Mutating a nanobody against a Campylobacterota deaminase

The target is a deaminase from a Campylobacterota bacterium: MKFVTTSDAPAAIGPYSQAVIAHGLVYTSGQLGLLPNGELADSSAGKQMYQIMKNLYYILDTAGSQLTDVIKTTIYLEDMRDFEEMNEIYTYHFKEHKPARTTIAVRSLPMGVKIMIDCVALAHTNADFG

The starting binder is a nanobody, numbered sequentially along its chain: QVQLQESGGGLVQAGGSLRLSCAASGIIFNIDYMAWYRQTPGKQRERIAIINFTGDIEYVDSVKGRFTISRDDAKNTMYLQMNSLIPEDTAVYYCNLGLRRRGKDYEFWGRGTQVTVSS

Backbone model:
Amino acid sequence: MKFVTTSDAPAAIGPYSQAVIAHGLVYTSGQLGLLPNGELADSSAGKQMYQIMKNLYYILDTAGSQLTDVIKTTIYLEDMRDFEEMNEIYTYHFKEHKPARTTIAVRSLPMGVKIMIDCVALAHTNADFG
Amino acid sequence: QVQLQESGGGLVQAGGSLRLSCAASGIIFNIDYMAWYRQTPGKQRERIAIINFTGDIEYVDSVKGRFTISRDDAKNTMYLQMNSLIPEDTAVYYCNLGLRRRGKDYEFWGRGTQVTVSS
């Protein structure tokens, strides 16, 4: 089991890791639209979504993975009215790759953010990636 | 590797319009910004428009209100719509892309496309 840390994504500020690698899989923590320094990137759902995808990218890249290796995404929305904007940005980043996906609306999210996403991806654990 | 290709340049009469395209290929799933530059003979290359990864846009004053940068999220393609062209817009237009990977910043350039505005 390997713990993933990168300064290019928001640091873990509690009893969790940015991601964990086990059994050939990368499990990310829920990513918020925060800058690496922990400040909220923007109040809008769309800009938070862009920042989330950036954070996921850096965590996956550090783990020897990439967006095309993602097999499952879980998307938590504070308000389902943000679904279409989230989905457009999601589609921009994943392009033709289609992970299994769950999207739900929740009562609240940490720090009052509008979107949180976690994912599971294939880990490339051999020297080919790193 | 990342490659950029501009298209849509050419000759146009003053007051006319052109639309430039910049297609990005390669490993491009993490773009920090895309930008348009232009260069006239004897002058330094000037950034005229930029769009960052969240969609925020800036223009230089000389093109503001006449030029519009946009991107097609599905195609990794950026556009520059140029309206109300004047002879002073004659230049080679370059596409520029920046990204960061594994703690390092990378910058890529297209080969450029000529725009000529006749009076």

All structures and binding changes here are computed predictions rather than measurements.

Is the triple mutation F29→I, T54→S and D56→T predicted to give a stronger binder, a weaker binder, or no change from the starting design?

Result: A much weaker predicted binder, with no reliable placement on the target. In the starting design, CDR1's F29 rests on target Y57, while in CDR2, T54 lies against target Y50 and D56 forms a salt bridge with target K47. Removing a ring and a charge could both be costly, but the effects cannot be separated.

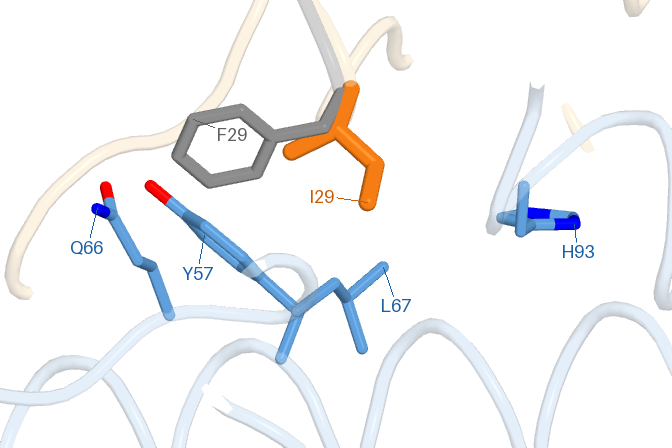
F29→I overlaid on the earlier pose near target Y57, Q66, L67 and H93, with the old side chain gray, the new one orange and target residues blue. The close-ups each come from a single predicted structure, whose polar contacts are dashed; the text follows the consensus of the predictions, so the two can differ.

Does T54→V alone weaken or strengthen predicted binding?

Result: It weakens it. Binder T54 leans on target Y50, whereas the valine variant has no dependable pose. Valine keeps threonine's shape but replaces its hydroxyl with a methyl, suggesting that this spot prefers some polarity.

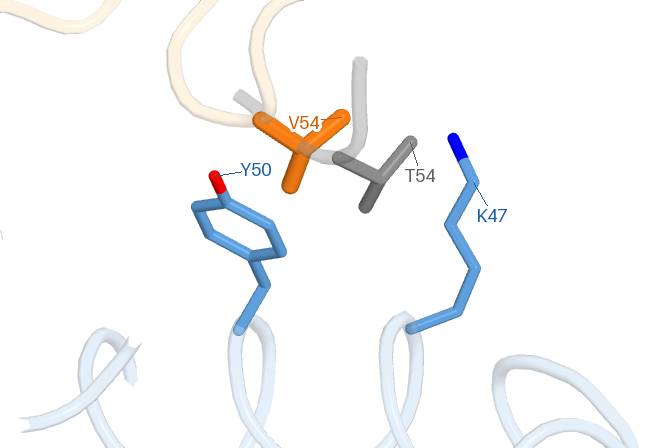
T54→V beside target K47 and Y50.

True or false: the T54→N variant is expected to outperform the current lead, still the starting design.

Result: True, it is predicted to bind better and becomes the current lead. Binder N54 preserves the contact with target Y50, and now also lies against target K47 and hydrogen bonds to it through the binder's backbone. A polar side chain without threonine's early branch may let CDR2 settle closer to this helix.

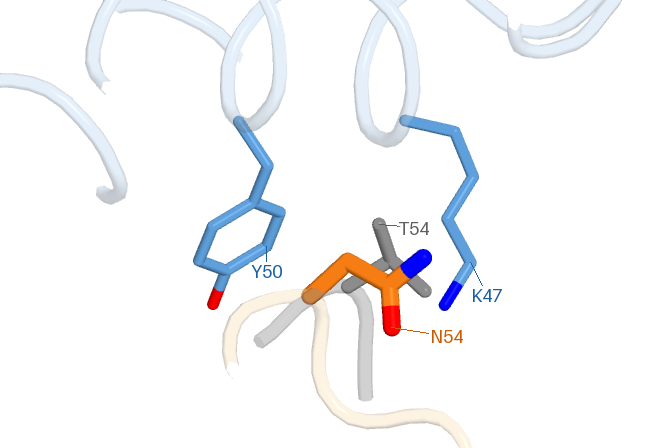
T54→N with target K47 and Y50.

Would you expect F53→R, D56→W and R102→Q together to destabilise the binder–target complex?

Result: Yes, the complex is predicted to be greatly destabilised, and no convincing pose emerges. In the current lead, CDR2's F53 nestles against target Y50, Q51 and K54, binder D56 pairs with target K47, and CDR3's R102 pairs with target D61. The mutations remove these charge pairs and put a positive charge where a ring met a lysine. Any of them could contribute.

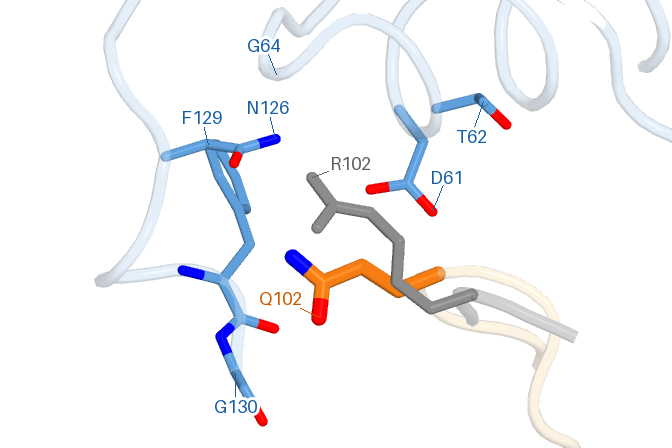
R102→Q overlaid on the earlier pose, near target D61, N126 and F129.

Would the R100→Y variant be predicted to bind less well than the current lead?

Result: Yes, far less well. R100 in CDR3 forms a salt bridge with target D8, a loop residue, and lies along target Y58. With tyrosine, the model cannot place the binder with confidence. A rigid, neutral ring probably cannot replace a flexible chain that carries positive charge to the aspartate.

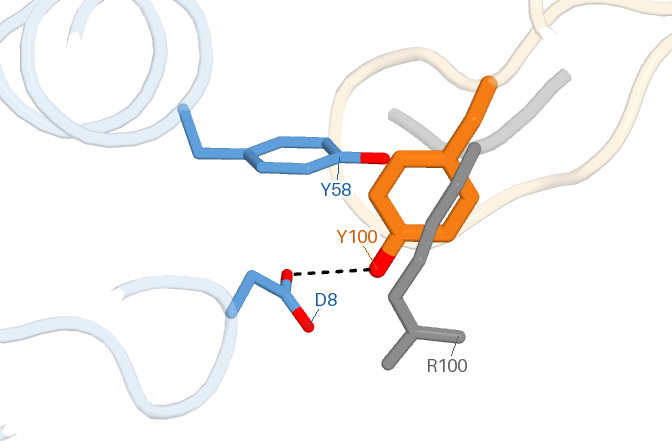
R100→Y near target D8 and Y58.

Is the G55→F variant predicted to bind less or more avidly than the current lead?

Result: More avidly, by prediction, so the current lead now carries T54→N and G55→F. Glycine at this CDR2 position only grazes target K47, while phenylalanine reaches target Y50 and Y92. The gain likely comes from covering an aromatic patch that glycine, having no side chain, leaves unused.

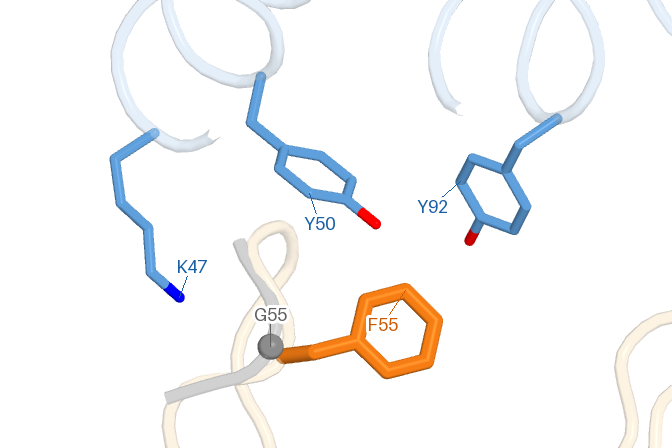
G55→F among target K47, Y50 and Y92.

Where does the combination F53→T, L99→R and R101→T belong: stronger predicted binder, weaker, or no change?

Result: A far weaker predicted binder, lacking a trustworthy pose. Threonine removes the binder ring that covers target Y50, Q51 and K54. In CDR3, L99 has no lasting target contact, but R101 makes a salt bridge with target D61 and a hydrogen bond to the backbone of target A127. A new arginine two positions away does not rescue the combination.

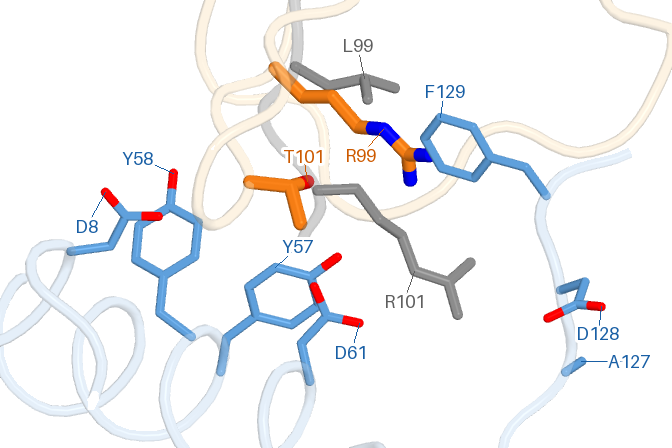
R101→T and L99→R overlaid on the earlier pose, near target D8, Y57, Y58 and D61.

Does R102→D weaken or strengthen modelled binding?

Result: It weakens modelled binding. Binder R102 holds target D61 through a salt bridge and hydrogen bonds. Aspartate keeps the bond from the binder's backbone but sets a negative charge beside another, and repulsion is the likely cost. Binder R101 also loses its salt bridge to target D61, and framework D73 its hydrogen bond to target Y92.

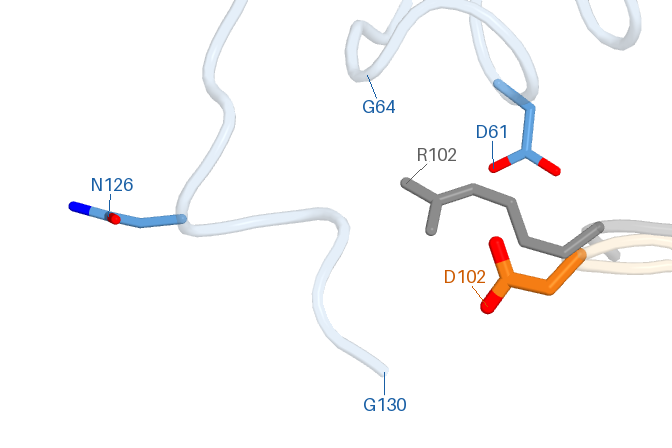
R102→D near target D61, G64 and N126.

True or false: a variant with L99→Y, R100→N and R101→S is predicted to outperform the current lead.

Result: False, it is predicted to underperform. Binder Y99, like the leucine, finds no consistent partner. Binder N100 still touches target Y58 but loses the salt bridge to target D8, and binder S101 merely brushes target D61. Stripping positive charge from a loop facing these aspartates plausibly explains the decline, though each mutation's share is unknown.

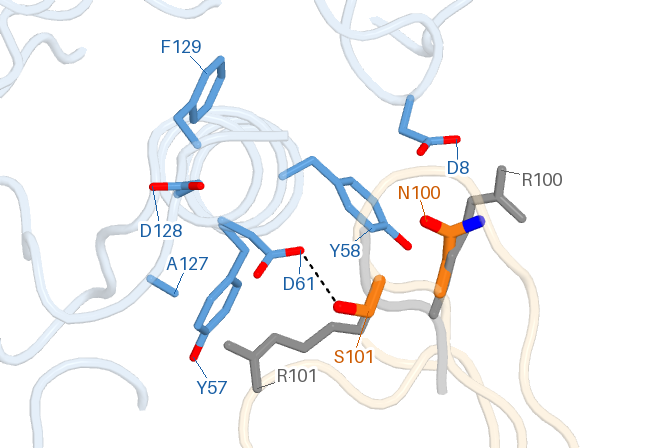
R100→N and R101→S with target D8, Y57, Y58 and D61.

Would you expect R102→H to destabilise the complex?

Result: No, predicted stability stays about the same, and the current lead keeps arginine. Binder H102 gives up the salt bridge but hydrogen bonds to target D61 through both its side chain and its backbone. Taken with the aspartate variant, this suggests that a hydrogen-bonding partner for D61 can suffice without a full positive charge, provided it is not acidic.

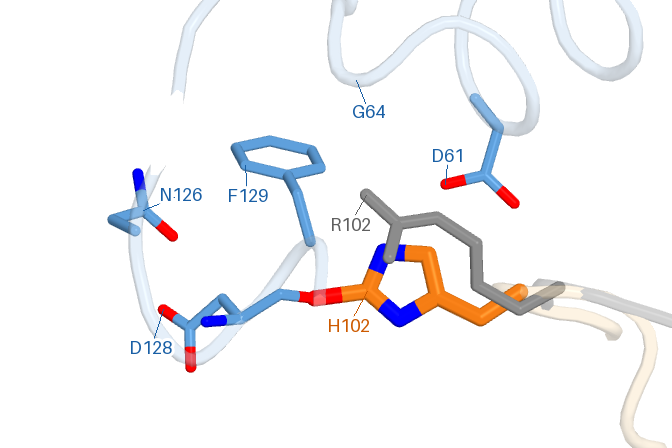
R102→H near target D61, N126 and F129.

Would a variant with I27→L, F29→K and R102→F be expected to bind less well than the current lead?

Result: Yes, it is predicted to bind much less well, and its placement is uncertain. In the current lead's CDR1, I27 hardly reaches target G130, while F29 contacts target Y57 and the tail residues A127, D128 and F129. Lysine replaces that ring with a charge, and phenylalanine at binder position 102 has no side-chain donor for target D61. Either could matter.

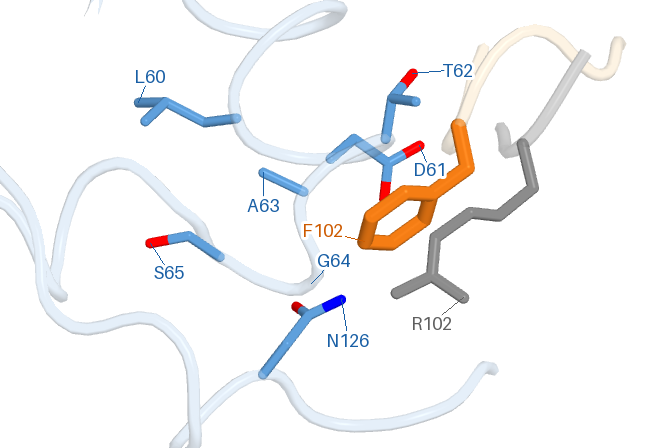
R102→F overlaid on the earlier pose, near target L60, D61 and T62.

Is the F55→W variant expected to bind less or more avidly than the current lead?

Result: About equally avidly in the prediction, so phenylalanine stays. Binder W55 still lies on target Y50 and adds a hydrogen bond to it, but no longer rests on target Y92. The changes may offset each other, and either aromatic ring appears to suit this position.

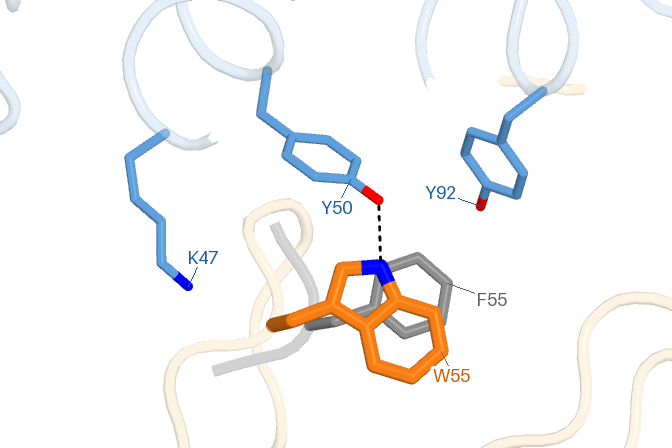
F55→W among target K47, Y50 and Y92.

Sort the combination N30→S, F55→I and G103→A into one of three bins: stronger predicted binder, weaker, or no change.

Result: A much weaker predicted binder, for which no credible pose is found. CDR1's N30 hydrogen bonds to target K54 and touches target Y57, binder F55 spans target Y50 and Y92, and CDR3's G103 just skims target D8. Branched isoleucine may cover the tyrosines poorly, but the shorter serine or a stiffer CDR3 could also be responsible.

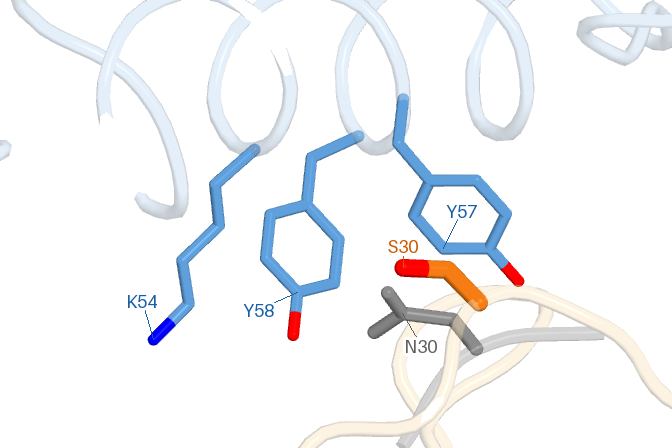
N30→S beside target K54, Y57 and Y58.

Do F29→S, N54→G and R101→L together weaken or strengthen predicted binding?

Result: They weaken it sharply, leaving no well-defined pose. Serine removes the binder ring lying on target Y57 and the tail, glycine removes the side chain resting on target K47 and Y50, and leucine cannot pair with target D61 as binder R101 does. With all three loops altered, no single mutation can be blamed.

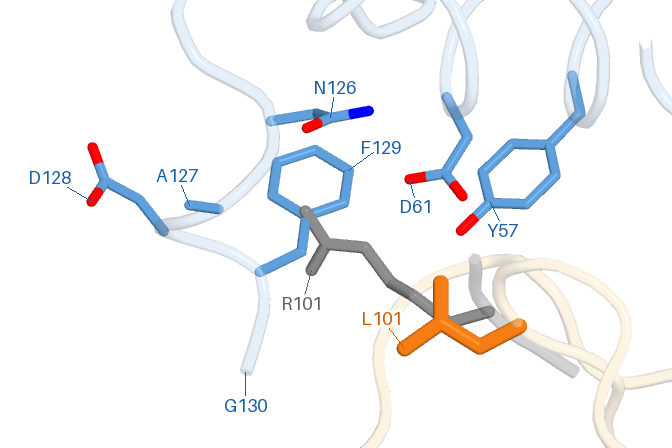
R101→L near target Y57, D61 and A127.

True or false: a variant with F29→S, N30→F and R102→H is expected to outperform the current lead.

Result: True, it is predicted to bind better, and all three mutations join T54→N and G55→F in the current lead. Binder S29 leaves the target's tail but stays against target Y57 and hydrogen bonds to it. Binder F30 trades a hydrogen bond to target K54 for packing against target K54, Y57 and H93. Binder H102 again hydrogen bonds to target D61, while binder D32 loses its hydrogen bond to target Y58.

R102→H made little difference alone, so the gain probably comes from shifting CDR1's ring along by one position, though neither CDR1 mutation is tested singly. F29→S also appears in the previous candidate, a reminder that a mutation cannot be judged by one combination.

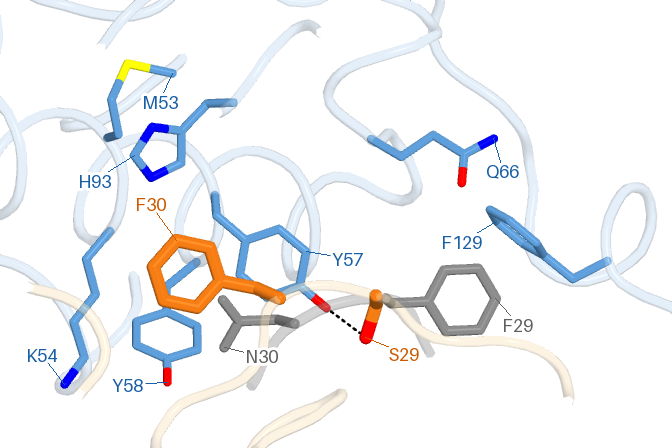
N30→F and F29→S with target M53, K54, Y57 and H93.

Would you expect F53→N to destabilise the complex?

Result: Yes, the predicted destabilisation is large. Binder N53 hydrogen bonds to target K54 but gives up the ring's broad contact with target Y50, Q51 and K54, and the nanobody shifts. Binder F30 gains contact with target Y50 and M53, yet the links from binder S29 to target Y57, binder D32 to target K54 and binder N54 to target K47 break. The ring at 53 appears to hold both CDR1 and CDR2 in register.

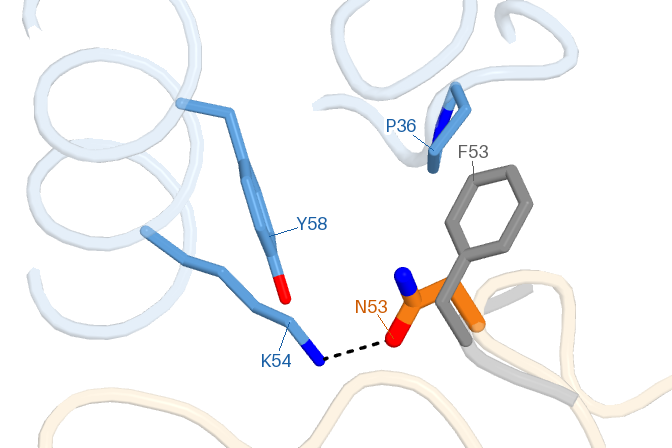
F53→N, with the old binder overlaid on the new pose, near target P36, K54 and Y58.

Would a variant with S29→L, D56→N and R100→L be predicted to bind less well than the current lead?

Result: Yes, far less well. Binder L29 loses touch with target Y57, and binder N56 reduces the salt bridge with target K47 to a hydrogen bond. Binder L100 abandons target D8 and sits against target K54, Y57 and Y58. The pose moves, pulling binder F30 off target K54 and binder F53 off target Q51. The new hydrophobic contacts apparently cannot make up for the lost pairings.

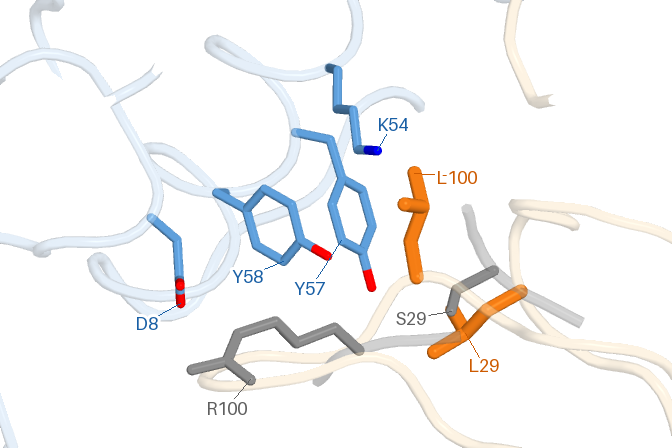
R100→L and S29→L with target D8, K54, Y57 and Y58.

Is a variant with N54→W, R100→P and G103→K predicted to bind less or more avidly than the current lead?

Result: Much less avidly, as modelled. Binder W54 meets target A41 and K47 but loses the backbone hydrogen bond and the contact with target Y50. Binder P100 lies on target Y57 and Y58 with no charge to offer target D8, and binder K103 finds no stable partner. The nanobody shifts, and binder F55 and D73 both leave target Y92. Bulk at 54 and the lost arginine are both plausible causes.

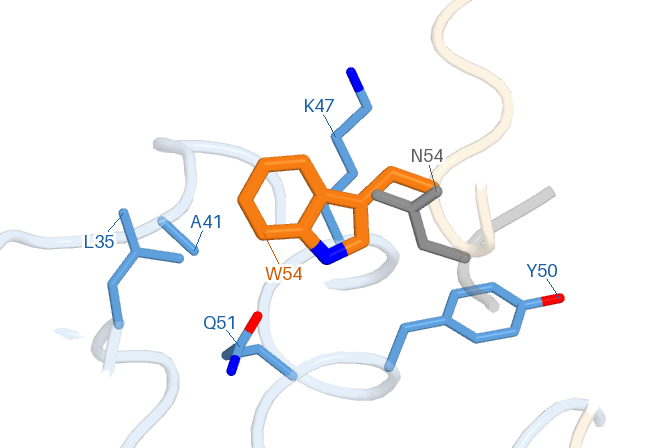
N54→W near target A41, K47, Y50 and Q51.

The best design overall carries F29→S, N30→F, T54→N, G55→F and R102→H. It is predicted to bind far better than the starting nanobody, with moderate confidence in the modelled interface.

Its sequence is: QVQLQESGGGLVQAGGSLRLSCAASGIISFIDYMAWYRQTPGKQRERIAIINFNFDIEYVDSVKGRFTISRDDAKNTMYLQMNSLIPEDTAVYYCNLGLRRHGKDYEFWGRGTQVTVSS

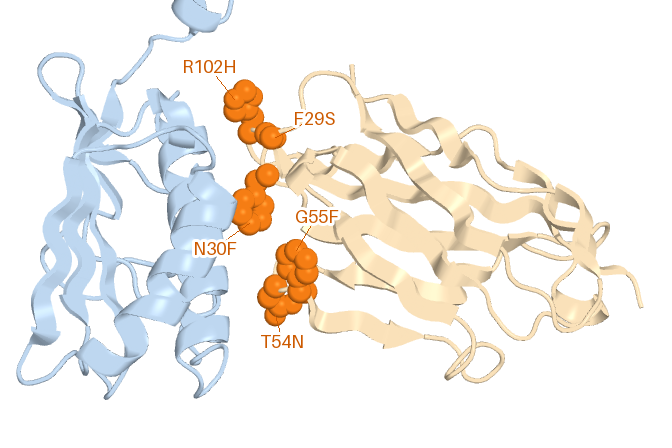
The whole final complex, with the target pale blue, the binder pale orange and the side chains that differ from the start as orange spheres.

For this target, the predictions favor aromatic rings laid on a helical surface rich in tyrosines, with polar and charged partners around them. The clearest evidence is in CDR2: phenylalanine at binder position 53 against target Y50, Q51 and K54, asparagine at 54 beside target K47, and phenylalanine or tryptophan at 55 on target Y50. In CDR1, they favor serine at 29 by target Y57 together with phenylalanine at 30 against target K54, Y57 and H93, although that evidence comes from a combination.

In CDR3, they favor arginine at 100 for target D8, and arginine or histidine at 102 for target D61. The best design also retains salt bridges from binder D32 to target K54 and binder D56 to target K47, and hydrogen bonds from framework R71 and D73 to target Y92, none of them tested alone.

The predictions argue against asparagine in place of the ring at 53, valine at 54, tyrosine at 100 and an acidic residue facing target D61. Every candidate that replaces binder F53, D56, R100 or R101 is predicted to bind worse, though D56 and R101 change only alongside other residues.